# A helical minibinder against NADH dehydrogenase subunit E

The target, NADH dehydrogenase subunit E from Rhodobacterales: MKKIAFACAALGMTAACVMPPKDVTQQDLEQFDAAVASIGCDLVGESDYLPVELQTGLTREKLLEVASYKVSTDEAVSLENGGVRLVTGVCTPKEV

The starting binder, 64 residues long: SNEEEEELEEEAEELLEILRYFAREFARYFAAGLAGTEEYRRLRRNFRRYYRRYEAVRRRLEQQ

Backbone model:
């Protein structure tokens, strides 16, 4: 029984296949992570978006594209309230 | 009126600069390892207070 197609077709390959937002640099991504961490790791609403925009210089549109990208690469998770939570770096969940 | 709109735009810019100050302080406290302090929590509460006023001004501008 070969399960190669199941393992190869769907799994961690999404991270390798996803493109970062257009015109967003690696520095922008790093600044995004630092800014979100500085406010507690959650981006839920306007009061979270604004300090991240002010720290990074990203437009609202690019900020939201970066957040979506981070979810698609498993660097963030979607929250039930419609926001995202960063889960990498200093925002990595503590399980023990 | 144009005068009211100009006054609202000035207030919005002033509030935005206050919010920018707080955003820089969040980064500074985080980098210094102080994000768990009462001073940091006070900064967060003050940011939210000014943010609500900024949003109220912005809504009035959108209705002009």

The site comprises the target's helical residues A34, A37, S38, I39, E46, S47, L50, P51, L54 and Q55, and its loop residues G40 and V90. The binder faces it with two helices joined by a loop. Nothing here is measured: every structure and every effect is predicted.

Each trial is compared with the parent sequence, the best design up to that point. All mutations are in the binder, and target residues are always identified as such.

## The two helices and the target's P51

Is the A23P, Y54F variant a weaker or stronger partner for the target?

Much weaker, the prediction suggests. In the parent sequence, A23 in helix 1 nestles against target P51 and L54 and makes a backbone hydrogen bond with target Q55, while Y54 in helix 2 rests on target L50. The variant has no reliable placement on the target. Proline lacks an amide hydrogen and distorts helices, making it the likelier cause, though Y54F is not tested separately.

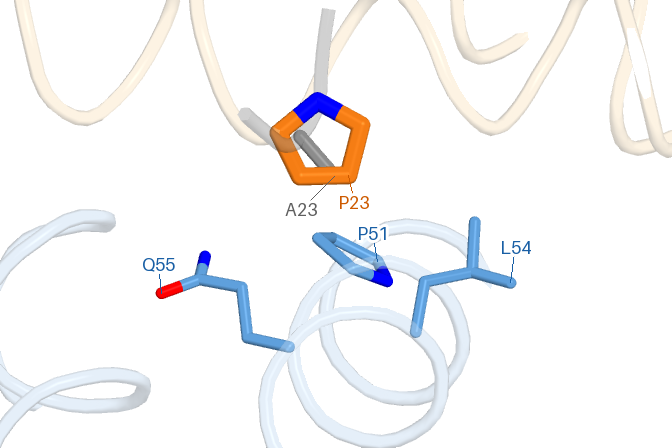
A23P beside target P51, L54 and Q55, with the old side chain gray, the new one orange and target residues blue. These views use one predicted model apiece and draw its polar contacts as dashes; only those that persist from model to model count as bonds in the text.

Predict the outcome of R44K with R48H on complex formation.

Complex formation is predicted to be favoured. Both positions lie in helix 2. K44 keeps the arginine's hydrogen bond to the backbone of target I39 but gives up its packing against that residue. H48 grazes target S47, where R48 had no lasting contact. These small shifts do not clearly explain the gain. Both mutations enter the parent sequence.

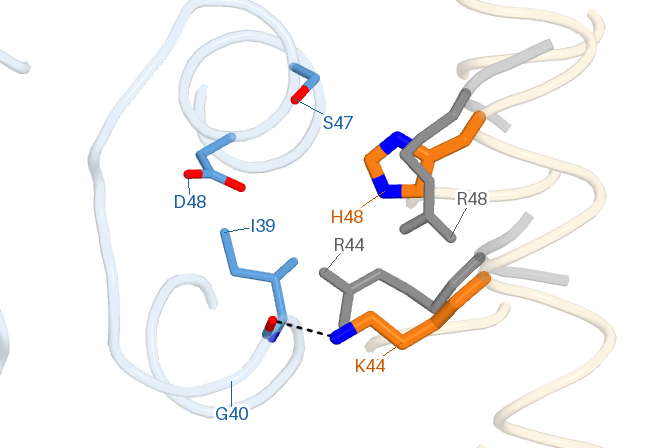
R44K and R48H with target I39, G40, S47 and D48.

In what direction, if any, would A23E with F47Y move binding?

Sharply downward, by prediction. A23 and helix 2's F47 both lie against target P51, and F47 also meets target S47. No dependable complex emerges. Burying a carboxylate or a hydroxyl against a nonpolar proline ring costs hydration, so either mutation could be responsible.

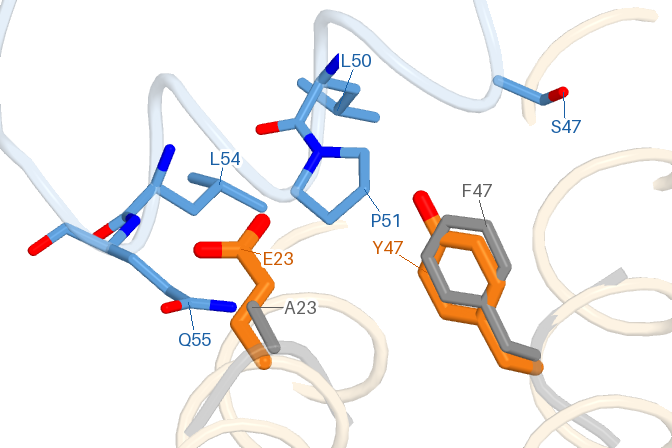
A23E and F47Y with target S47, L50, P51, L54 and Q55.

State whether A23G with A27F is favourable or unfavourable for binding.

Strongly unfavourable in the model, which no longer settles on a bound arrangement. Glycine removes the methyl group that meets target P51 and L54, and loosens helices. One turn along, A27 only brushes target S38 and Q55, but that gap may be too narrow for a phenyl ring.

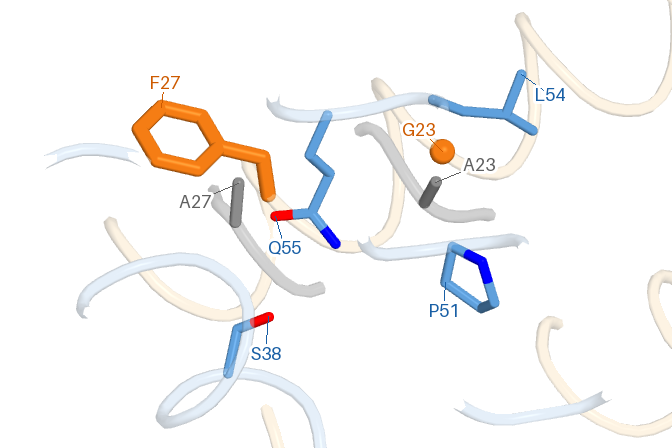
A23G and A27F near target S38, P51, L54 and Q55.

Does combining L19K, F26L, K44R and F47Y make a weaker or stronger partner?

A far weaker one is predicted, with no convincing fit. L19 in helix 1 lightly touches target L50 and L54, poor neighbours for a charge. F26 and F47 both press on target P51, and both are altered. K44R restores a residue that previously hydrogen bonded to target I39, so it seems an unlikely main cause.

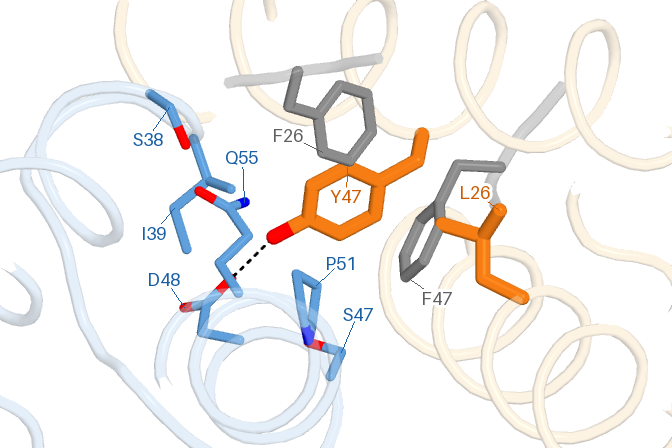
F47Y and F26L with target S38, I39, S47, D48, P51 and Q55.

## Helix 1 and the patch around the target's S38

What is the outcome of A27G with F30Y for complex formation?

It is predicted to be disfavoured. G27 retains the faint contacts with target S38 and Q55. Y30, late in helix 1, keeps the phenylalanine's packing on target A37, S38 and V90 and adds target A34. The contacts do not account for the decline, although glycine's low helix propensity might.

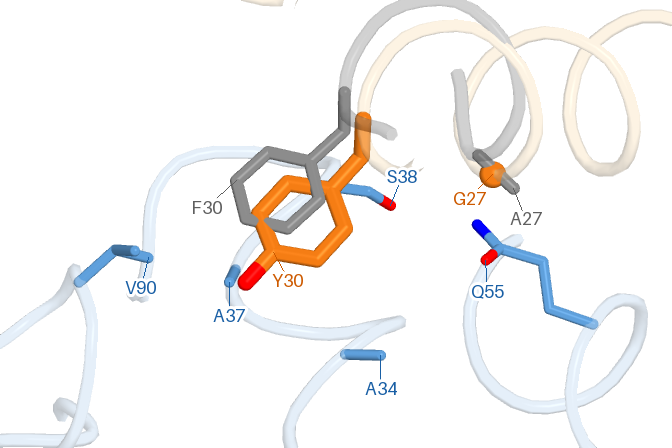
F30Y and A27G with target A34, A37, S38, Q55 and V90.

Which way, if at all, would R20K, A23I, F30K and F47Y together move binding?

Steeply downward, according to the prediction, and the binder's position becomes uncertain. R20 in helix 1 leans on target L54, a role lysine might manage. More suspect are a branched side chain in A23's close fit, a charge replacing the ring against target A37 and V90, and the hydroxyl added near target P51.

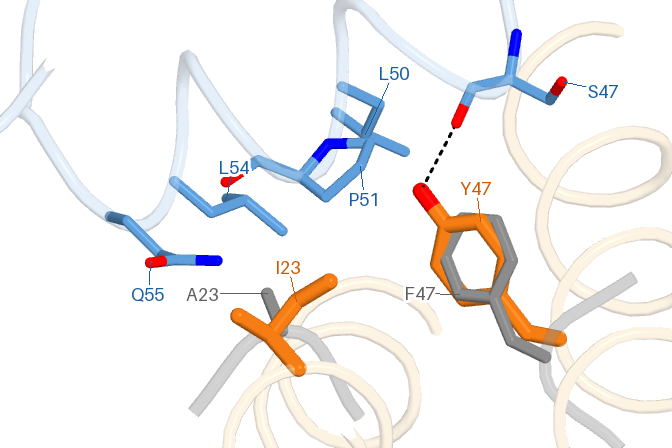
A23I and F47Y beside target S47, L50, P51, L54 and Q55.

Is the combination R20Q, F26S, A27T and Y40E favourable or unfavourable?

Very unfavourable, as computed, leaving no trustworthy complex. Serine cannot replace the F26 ring on target P51, and glutamate cannot donate the hydrogen bond that helix 2's Y40 makes to the backbone of target S38. The mutations facing target L54 and Q55, at positions 20 and 27, may also contribute.

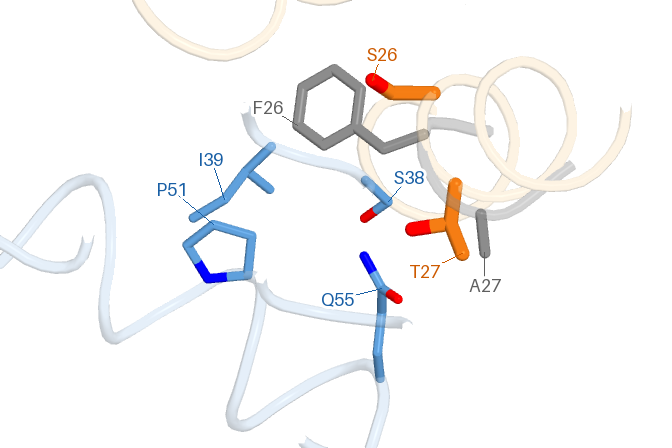
F26S and A27T near target S38, I39, P51 and Q55.

Is the L19E, A23L, F30K, Y40F variant a weaker or stronger partner?

It is expected to be much weaker, and it cannot be placed reliably. Charges replace nonpolar groups near target L50 and A37, leucine may crowd target P51 and L54, and F40 lacks the hydroxyl that bonds to target S38. Their shares cannot be separated.

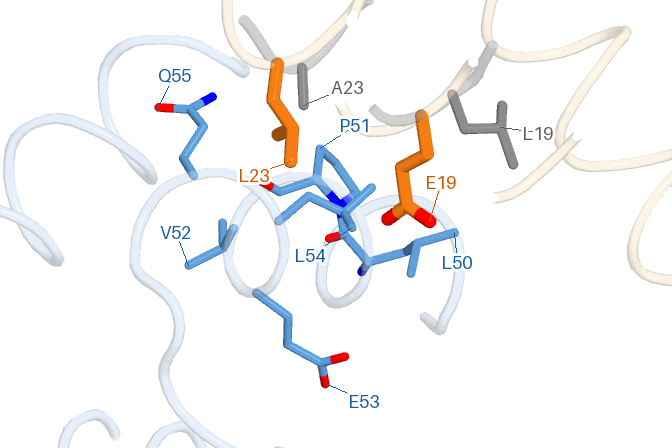
A23L and L19E with target L50, P51, V52, E53, L54 and Q55.

Predict how F26M with F30Y affects complex formation.

It is predicted to be heavily disfavoured, with no well-defined binding mode. Y30 still sat against target A37 and S38 when paired with G27, so suspicion falls on F26M. Flexible methionine may cover target P51 less well than a flat aromatic ring.

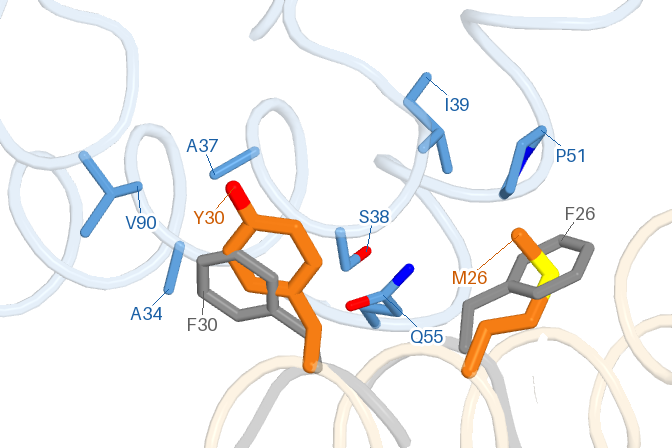
F30Y and F26M with target A34, A37, S38, I39, P51, Q55 and V90.

In what direction, if any, would A23N with H48Q move binding?

Far downward in the model, which finds no assured fit. H48 only skims target S47, whereas A23 sits directly against target P51 and L54. The larger, polar asparagine is therefore the more plausible cause.

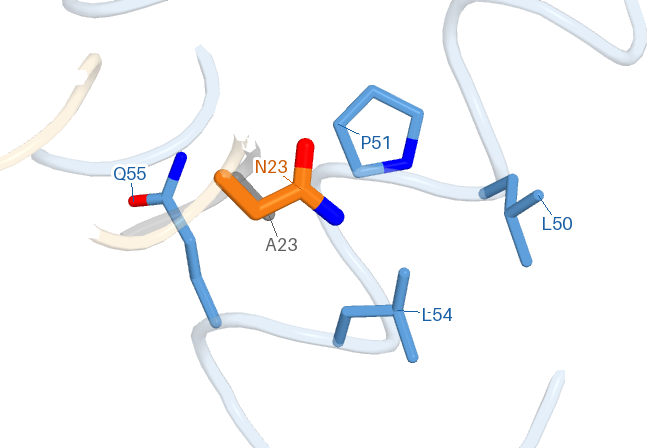
A23N beside target L50, P51, L54 and Q55.

## Helix 2 and the connecting loop

State whether Y51F with E55Q is favourable or unfavourable for binding.

Strongly favourable, by prediction. F51 in helix 2 packs against target E46, S47 and L50, just as the tyrosine did, so its hydroxyl appears dispensable. The binder's E55 lay near the like-charged target E46 at the start, though it makes no persistent contact in the parent sequence. Its neutral replacement lightly touches that residue. Easier burial of the ring, reduced repulsion or both could explain the gain. Both mutations are kept.

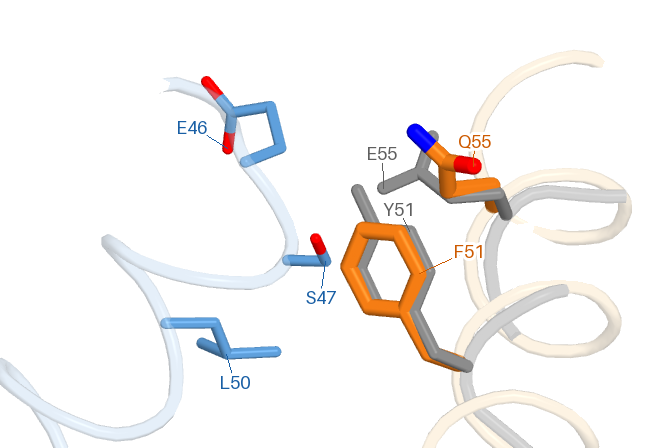
Y51F and E55Q with target E46, S47 and L50.

Do R24N, F30H, A35L and Q55D together make a weaker or stronger partner?

A stronger one, the model indicates. H30 keeps target A37 and S38, trading target V90 for target A34. In the binder's loop, L35 reaches target S38, which the alanine did not, and F26 now packs there too. Fuller coverage of that serine may be the benefit. Position 24 stays clear of the target, and D55 loses the touch on target E46. The acid's return shows that an improving variant need not be neutral there. All four mutations join the parent sequence.

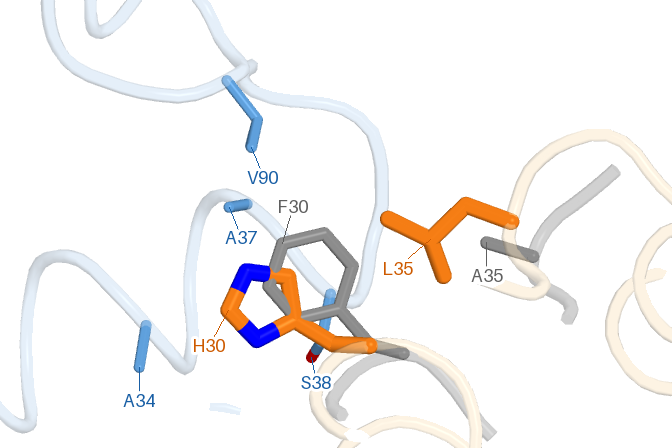
F30H and A35L with target A34, A37, S38 and V90.

## Along the face of helix 1

What is the outcome of A23S with H30D for complex formation?

The complex is predicted to be disfavoured. S23 preserves the packing on target P51 and L54 and the backbone hydrogen bond with target Q55. D30 retains target S38 but loses target A34 and A37, and L35 also comes away from target S38. This points toward the short, charged aspartate without clearing serine.

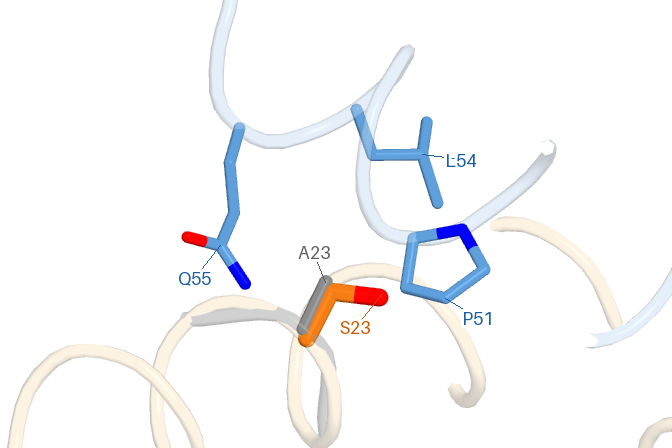
A23S beside target P51, L54 and Q55.

Which way, if at all, would A23V, F26I, L35Y and H48Y move binding?

Predicted binding moves sharply downward. V23 packs on target P51, L54 and Q55, but the backbone hydrogen bond disappears, perhaps because valine holds the helix farther off. F26 covered target S38, I39 and P51, while I26 merely grazes the serine, and Y35 loses it altogether. Y48 packs on target S47, and H30 exchanges its contact with target A34 for a hydrogen bond to target A37's backbone, apparently without compensating.

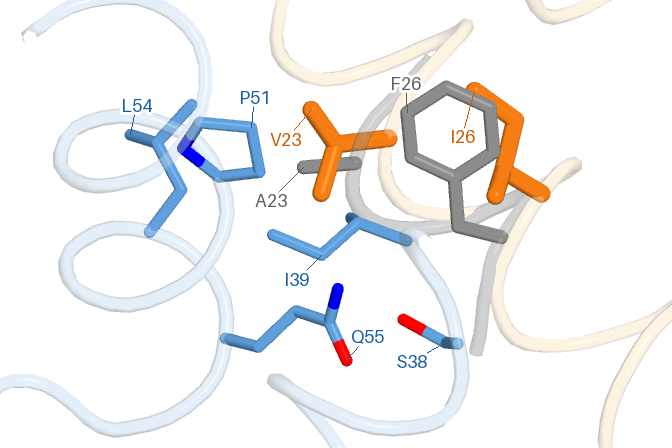
A23V and F26I with target S38, I39, P51, L54 and Q55.

Is R20V with F26H favourable or unfavourable for binding?

Highly unfavourable in the prediction, with no credible bound arrangement. Valine may be too short to reach target L54 as R20 does. Histidine keeps a ring at position 26, but a smaller, more polar one that may suit target I39 and P51 poorly.

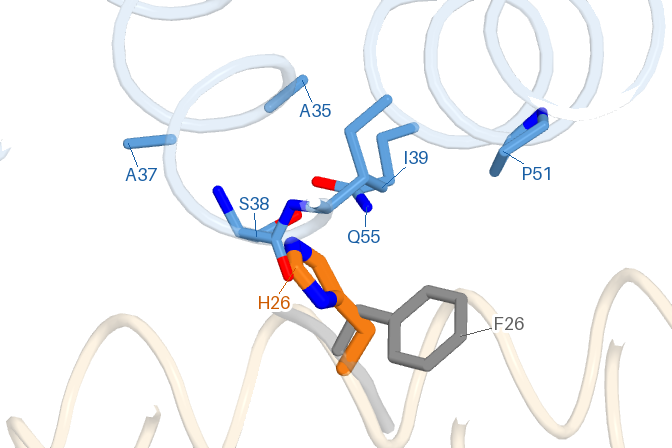
R20V and F26H are the mutations, with F26H shown near target A35, A37, S38, I39, P51 and Q55.

## What the target wants

The best design carries R24N, F30H, A35L, R44K, R48H, Y51F and E55D. It is predicted to bind far better than the start, with a confidently modelled interface.

Its sequence: SNEEEEELEEEAEELLEILRYFANEFARYHAAGLLGTEEYRRLKRNFHRYFRRYDAVRRRLEQQ

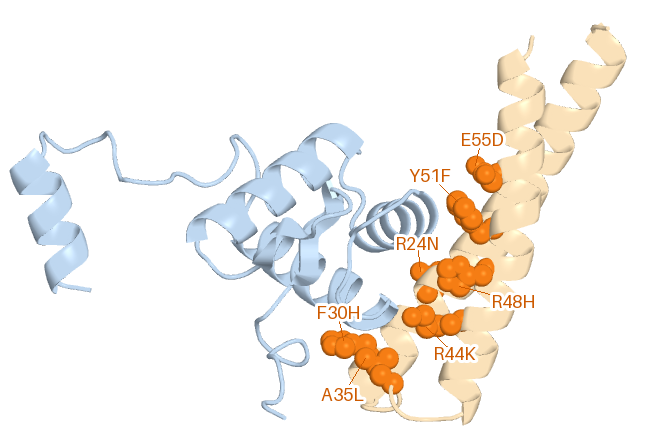
The final complex, with the target pale blue, the binder pale orange and side chains that differ from the start as orange spheres.

The predictions favour a small residue flanked by aromatic rings around target P51: alanine at binder position 23 and phenylalanine at 26 and 47. Every variant altering one of these fares worse, although each also carries other mutations. Binder L16, L19, R20, F51 and Y54 cover target L50 and L54 with long or ring-shaped side chains, and F51 appears to need no hydroxyl.

Around target S38, the predictions favour a ring such as histidine at position 30 and leucine at 35. They also favour hydrogen bond donors at 40 and 44, here tyrosine and lysine, for the backbone of target S38 and I39.

The models argue against bulk, charge, proline or glycine at position 23, replacing F26, tyrosine at 47, and lysine or aspartate at 30.